# A nanobody against a glutaredoxin family protein

The target, a glutaredoxin family protein from Pseudomonadota: MLVLYGRSPCHLCDLMAEELRALGVPFDKVDVDADPALAARYGTRVPVLAERDGIEICHGRMDRARLRARLGLE

The starting nanobody, numbered sequentially along its chain: QVQLQESGGGLEQAGDSLRLSCAASGLKIRYFHMGWFRQAPGKEREFVAYIEGNDGTTYYTNSVKGRFTISRDNAKNTVYLQMNSLKPEDTAVYYCARAKVLTGLRRTESYAYWGQGTQVTVSS

Co-folded model of the target and the binder:
């Protein structure tokens, strides 16, 4: 399971979400400001794409090619 | 490139069980919705089952509910279709595919990277 940690408003968070949708990659969005622990862990680095268990895939500004590489697409 | 290879098909008697495999390369199946479809002679390819990449929730066409189970092994990068209580009407070529969109997952046009298929034949 993939989680996109972000906030609203956040243009980079929206861009990452749009790229994931275009690739057909399901994810849950989580607002880091809803939980002080999440804000502390991710708040200055949003958007953060991670697995449910906390393993980070990537963060920040990502283009389509880099996102594909991190997700193991050729 | 993404490649999906189905295997495990064969000739079975009604009431038997069979397990199909879909080995993937060039993609990590755990990040995508994955589906099984089938095509009987003279018919269009039809939805059988899909498994959600995010939480592993499964969905089935009505005619296979309670008999078929879709599953995956992320470590082996393989999707499975367990087919129990086989019927002659299950006779078809079975295909697996990766979804290219997040909704409309019962539709063939929502999928890409189709395998070549594996034949399942069920005699009465």
């Amino acid at each position: 399971m993939l989680v996109l940690y972000g906030r609203s408003p956040c243009h980079l968070c929206d861009l990452m979400a749009e790229e994931l949708r275009a690739l057909g990659v399901p994810f849950d969005k989580v607002d880091v400001d809803a939980d002080p622990a999440l804000a502390a862990r991710y708040g200055t680095r949003v958007p953060v794409l991670a697995e449910r268990d906390g393993i980070e895939i990537c963060h920040g500004r990502m283009d389509r090619a880099r996102l594909r590489a991190r997700l193991g697409l050729e | 490139q993404v490649q999906l290879q189905e295997s495990g098909g064969g000739l079975e008697q009604a009431g038997d069980s069979l397990r199909l495999s879909c080995a993937a390369s060039g993609l990590k199946i755990r990040y995508f919705h994955m589906g099984w479809f089938r095509q009987a002679p003279g018919k269009e390819r039809e939805f059988v089952a899909y498994i959600e990449g995010n939480d592993g929730t499964t969905y089935y066409t009505n005619s296979v509910k309670g008999r078929f189970t879709i599953s995956r092994d992320n470590a082996k990068n393989t999707v499975y279709l367990q087919m129990n209580s086989l019927k002659p009407e299950d006779t078809a070529v079975y295909y697996c595919a990766r979804a290219k969109v997040l909704t409309g997952l019962r539709r063939t046009e929502s999928y890409a990277y189709w395998g070549q298929g594996t034949q399942v034949t069920v005699s009465s």

All structures and outcomes here were predicted, not measured, and real binding may differ.

## 1. V101->L and L102->K

Let's begin in the binder's CDR3, with V101->L and L102->K. V101 only grazed target G24, while L102 lay against target R21, G24, V25 and P26.

Computed binding went down sharply, with no reliable pose. A charged lysine probably suited that largely nonpolar patch poorly, though either mutation could have been responsible.

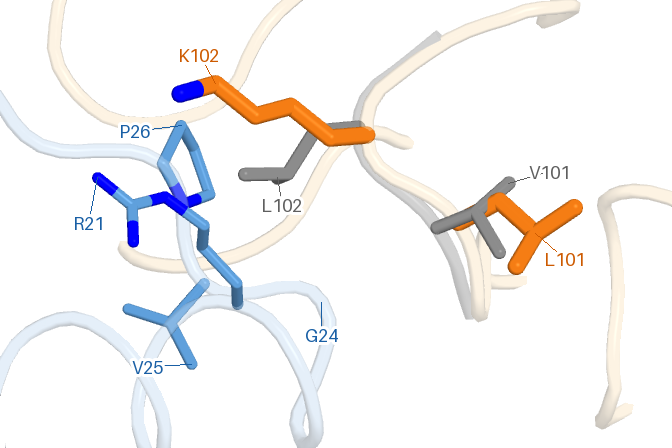
V101->L and L102->K overlaid on the earlier pose near target R21, G24, V25 and P26, with old side chains gray, new ones orange and target residues blue. In every panel, a dashed line is a polar contact in that particular model; a bond that most other predictions lack is treated as absent in the text.

## 2. G26->N and N54->A

This design paired G26->N in CDR1 with N54->A in CDR2. G26 skimmed the target's tail, G72 to E74. N54 touched target P26 and made a backbone-to-backbone hydrogen bond with target M1.

The pair was predicted to be harmless, but no better, so the reference stayed. N26 remained peripheral, and A54 kept the bond, which needs no particular side chain, while leaning on M1. Binder K28 reached target L71, and binder Q1 lost its hydrogen bond to target E74.

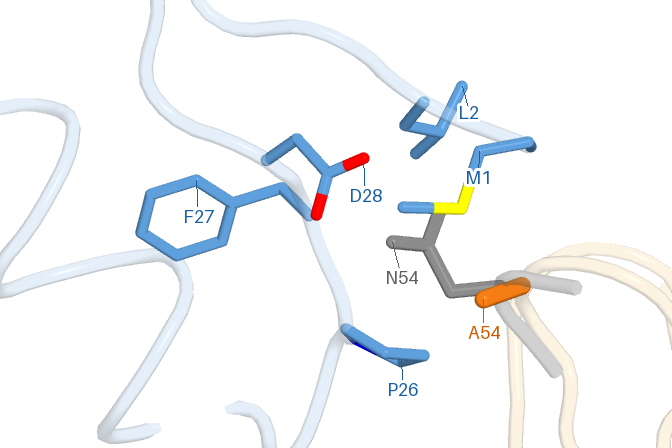
N54->A beside target M1, L2 and P26.

## 3. Y31->V

Next came Y31->V in CDR1. The tyrosine rested on target L2 and L71 and hydrogen-bonded to target E51.

The result was a large predicted loss, without a dependable pose. Valine is short and has no hydroxyl, so it presumably could do neither job.

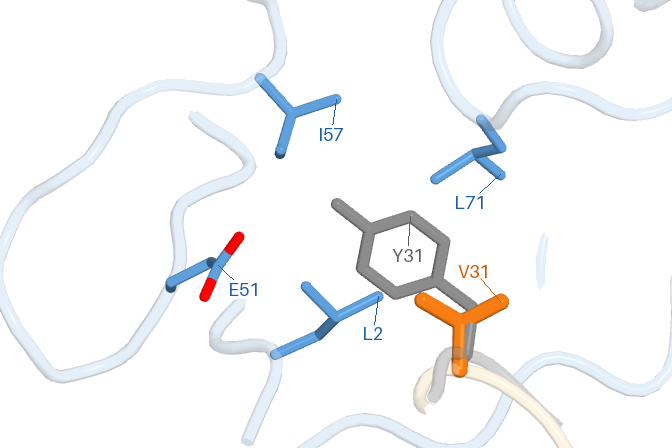
Y31->V near target L2, E51, I57 and L71.

## 4. N54->D

N54->D altered the binder residue that met target M1 and P26.

It was expected to reduce affinity, and the binder found no convincing placement. Aspartate has nearly the shape of asparagine, which points to its charge, perhaps unwelcome near target D28.

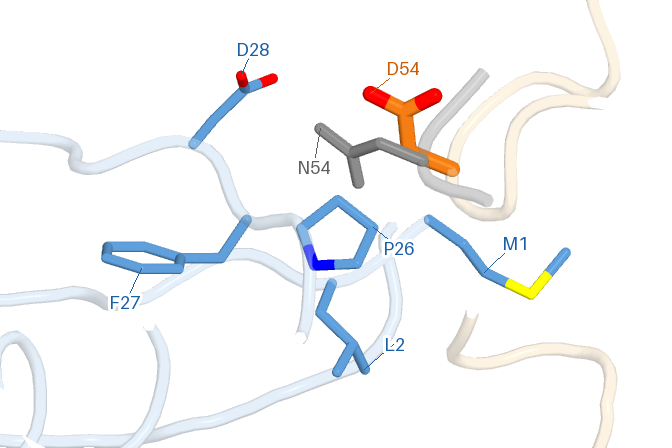
N54->D near target M1, P26 and D28.

## 5. Y31->H

With Y31->H, we return to the binder tyrosine that spanned target L2, L71 and E51.

Computed binding fell steeply, and the pose was uncertain. Histidine is aromatic and can hydrogen-bond, but it may have been too short and polar to cover the leucines while reaching E51.

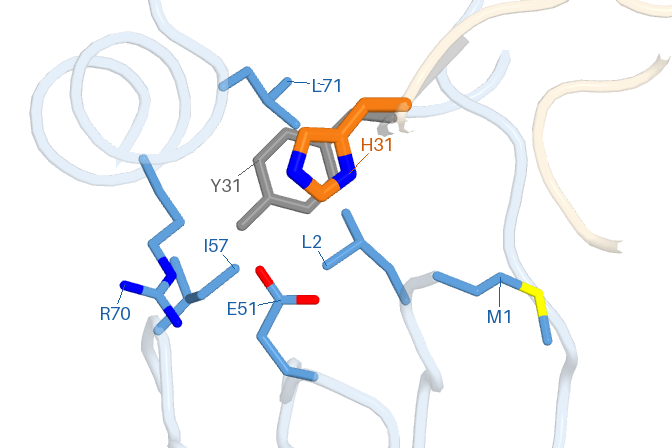
Y31->H near target L2, E51 and L71.

## 6. R98->E

R98->E reversed a charge in CDR3, where the arginine only brushed target L23 and L73.

This was predicted to be very harmful, leaving no trustworthy pose. Such faint contacts don't explain the effect. Arginine might have supported the binder's loops or complemented the target's acidic tail.

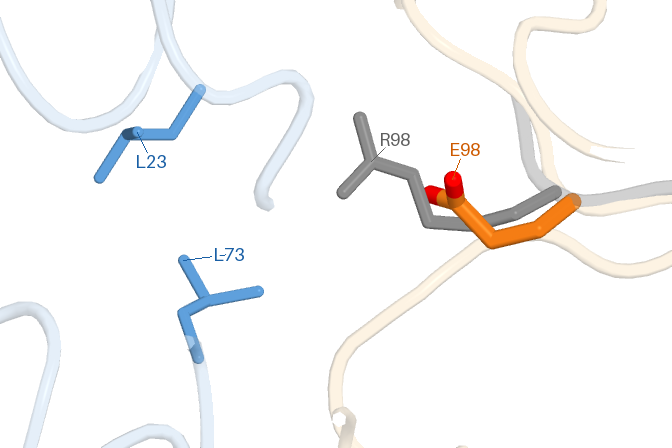
R98->E near target L23 and L73.

## 7. F32->Y

F32->Y added a hydroxyl to a CDR1 ring that sat against target G24, V25 and L73.

The mutation was predicted to diminish binding, and no clear pose emerged. The site may have lacked room for a longer, more polar ring.

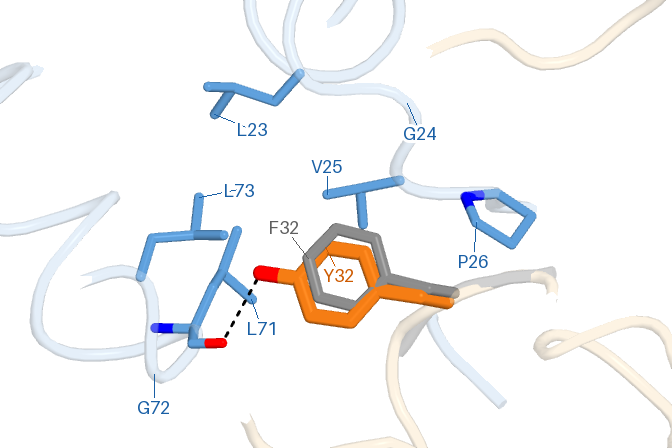
F32->Y near target G24, V25 and L73.

## 8. F32->I

F32->I replaced that same ring, with its contacts to target G24, V25 and L73, by a branched aliphatic side chain.

Computed binding went up, and this design became the reference. I32 touched only L73, but look at the rest of the binder. L27 now met target L73, K28 formed a backbone-to-backbone hydrogen bond with target G72, and Y113 hydrogen-bonded to target E74 as Q1 let go. The smaller residue probably allowed CDR1 to settle against the tail.

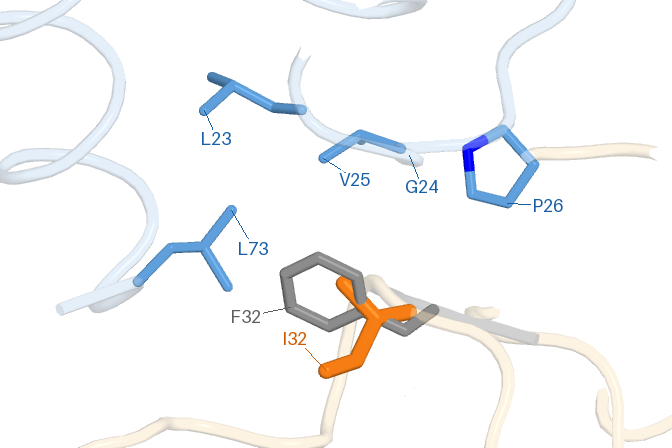
F32->I near target G24, V25 and L73.

## 9. E52->K and V101->S

Here E52->K in CDR2 came with V101->S in CDR3. E52 had no lasting contact with the target, and V101 was at the fringe of target G24.

Together they gave a predicted gain, and both joined I32 in the reference. K52 still had no stable partner and S101 hardly met G24, so contacts offer no explanation. Charge or loop shape may have mattered, but we can't credit either mutation alone.

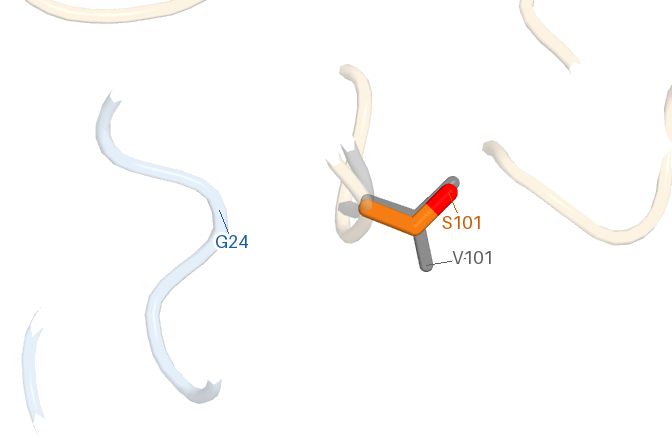
V101->S beside target G24.

## 10. L27->V

L27->V shortened the CDR1 leucine that now leaned on target L73.

It was expected to reduce affinity greatly. V27 only skimmed target G72 and L73, apparently lacking the reach to maintain that hydrophobic contact.

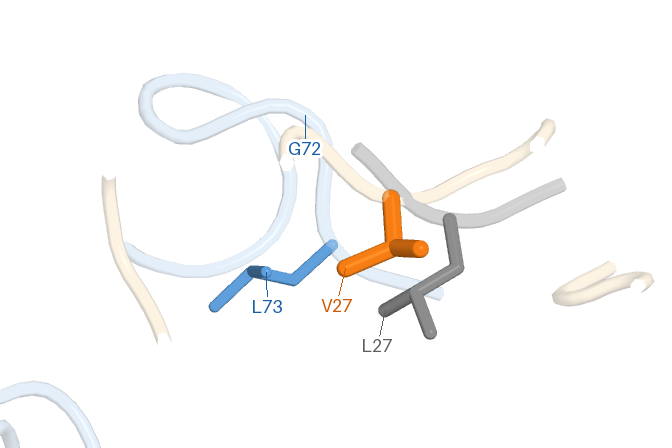
L27->V near target G72 and L73.

## 11. Y31->W

Y31->W enlarged the binder ring that lay on target L2, E51 and L71 and hydrogen-bonded to E51.

A large predicted loss followed. Tryptophan kept all three neighbors and added target I57, yet the hydrogen bond vanished. Taken with valine and histidine, this suggests the site needed tyrosine's combination of ring and well-placed hydroxyl.

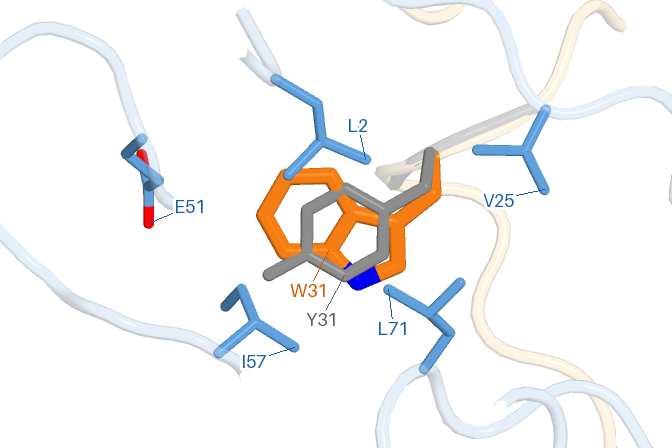
Y31->W near target L2, E51, I57 and L71.

## 12. L27->Y

L27->Y put an aromatic ring in place of the binder leucine touching target L73.

This was predicted to diminish binding severely, and the complex had no reliable arrangement. If valine was too short, tyrosine was probably too bulky or polar.

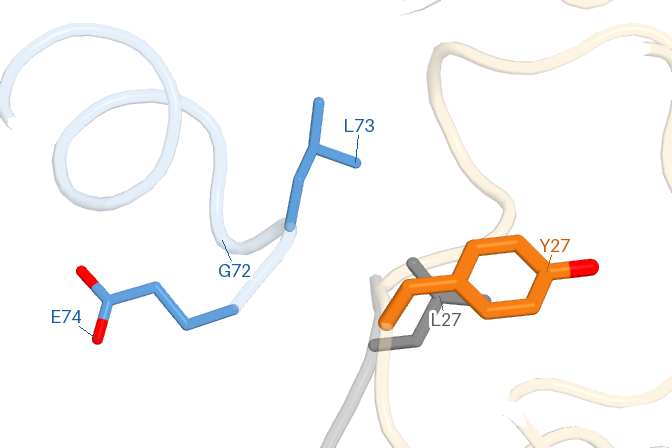
L27->Y near target G72, L73 and E74.

## 13. K100->M

K100->M removed a charge from CDR3, at a residue only glancing off target A22, L23 and G24.

The mutation was predicted to be helpful and was carried into the reference. M100 was just as peripheral, although binder N54 gained contact with target M1. The contacts leave the cause unclear, but a neutral side chain may have helped the loop sit better.

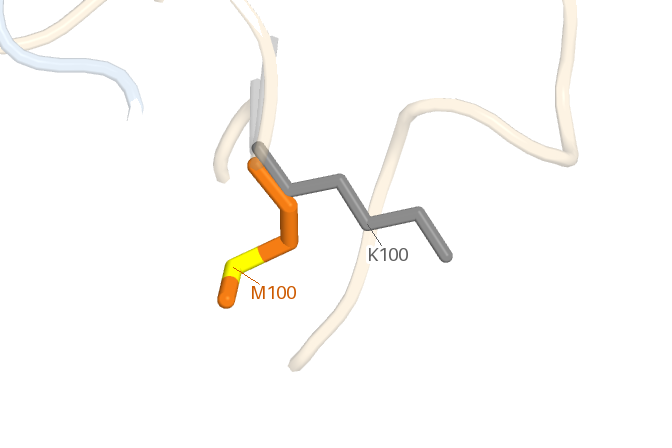
K100->M, with no target residue close enough to be drawn.

## 14. R98->Y

Now consider R98->Y. By this stage, the binder's arginine was hydrogen-bonding to the backbone of target L23.

Computed binding dropped a long way, with no credible pose. Tyrosine likely could not replace a long, flexible, positively charged hydrogen-bond donor.

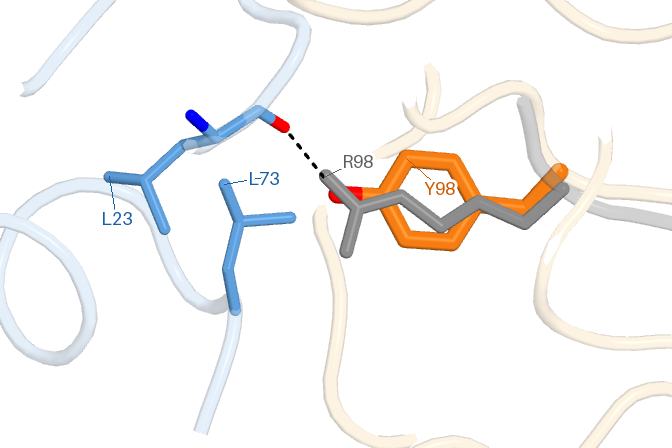
R98->Y near target L23 and L73.

## 15. N54->F

N54->F brought a large ring to the CDR2 position resting on target M1 and P26.

It was predicted to be strongly harmful. F54 touched M1 and target E51, and binder G26 gained a backbone hydrogen bond with target E74. However, binder Y31 no longer pressed against E51, and binder L102 left target R21. The ring seems to have displaced more useful contacts.

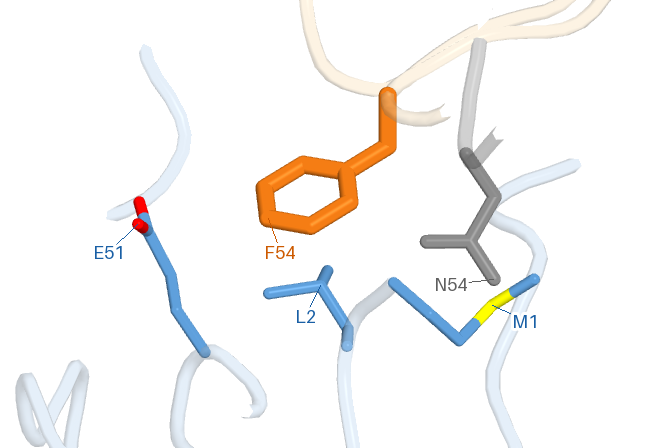
N54->F near target M1, L2 and E51, with the old binder overlaid on the new pose.

## 16. R98->E

R98->E appeared again, this time with the binder's arginine bonded to the backbone of target L23.

Once more the predicted loss was large and the pose unresolved. Glutamate cannot donate a hydrogen bond to a backbone carbonyl. Since it also fared badly before that bond appeared, arginine's charge or structural role probably counted too.

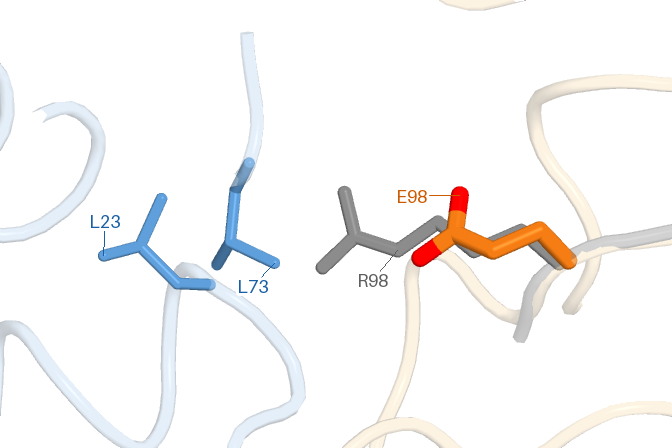
R98->E overlaid on the earlier pose near target L23 and L73.

## 17. L102->E

L102->E changed the CDR3 leucine covering target R21, G24, V25 and P26.

Computed binding went down substantially. E102 retained only P26 and formed no salt bridge with R21. As the design carrying lysine had hinted, this patch seemed to need a hydrophobic partner.

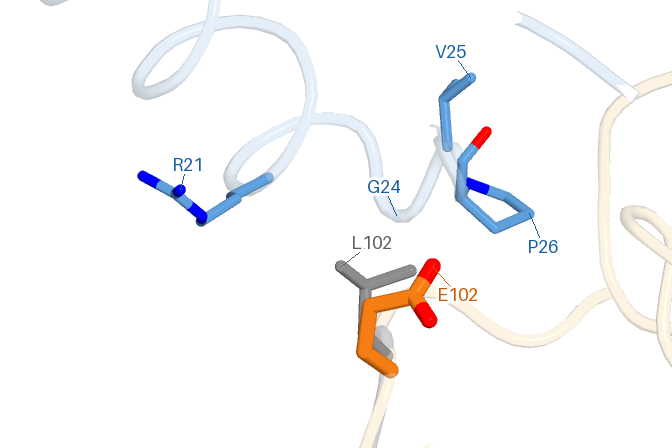
L102->E near target R21, G24, V25 and P26.

## 18. I32->F

I32->F restored the original CDR1 residue, replacing an isoleucine that touched only target L73.

It was expected to reduce affinity. F32 regained target G24 and V25, and binder G26 made a backbone hydrogen bond with target E74. But the binder lost L27's contact with L73, K28's bond to target G72 and N54's contact with target M1. Again, the ring appeared to gain locally at its neighbors' expense.

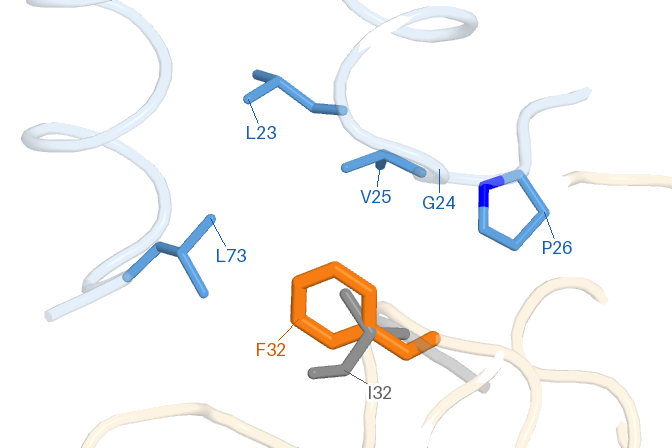
I32->F near target G24, V25 and L73.

## What the predictions favored

The best design was number 13, carrying F32->I, E52->K, K100->M and V101->S. Its predicted gain over the start was large, and its modelled interface was moderately confident.

Its sequence: QVQLQESGGGLEQAGDSLRLSCAASGLKIRYIHMGWFRQAPGKEREFVAYIKGNDGTTYYTNSVKGRFTISRDNAKNTVYLQMNSLKPEDTAVYYCARAMSLTGLRRTESYAYWGQGTQVTVSS

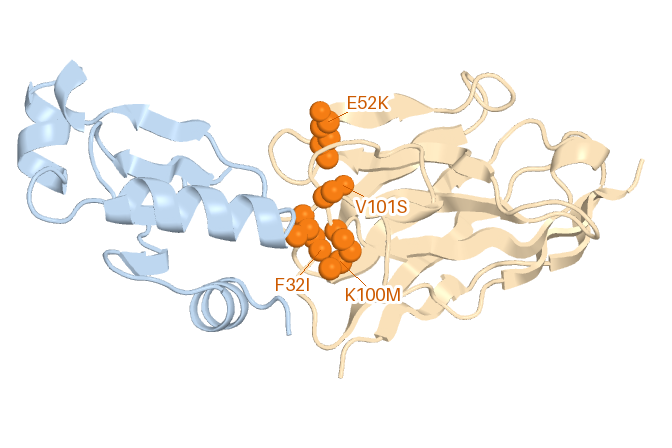
The final complex, with the target pale blue, the binder pale orange and side chains that differ from the start as orange spheres.

So what did this target want? In CDR1, the predictions favored tyrosine at 31, covering target L2 and L71 and hydrogen-bonding to target E51. They favored leucine at 27 and isoleucine at 32, both against target L73. Binder K28 held target G72, R30 formed a salt bridge with E51, and H33 met target P26, though those three were never varied.

In CDR3, they favored leucine at 102 over target R21 and G24 to P26, and arginine at 98 by the backbone of target L23. In CDR2, position 54 suited a small, neutral residue beside target M1. Methionine at 100, and lysine at 52 together with serine at 101, were predicted to boost binding with little direct contact.

The predictions argued against replacing Y31 or R98, resizing L27, placing aromatic rings at 32, adding bulk or negative charge at 54, and putting a charge at 102.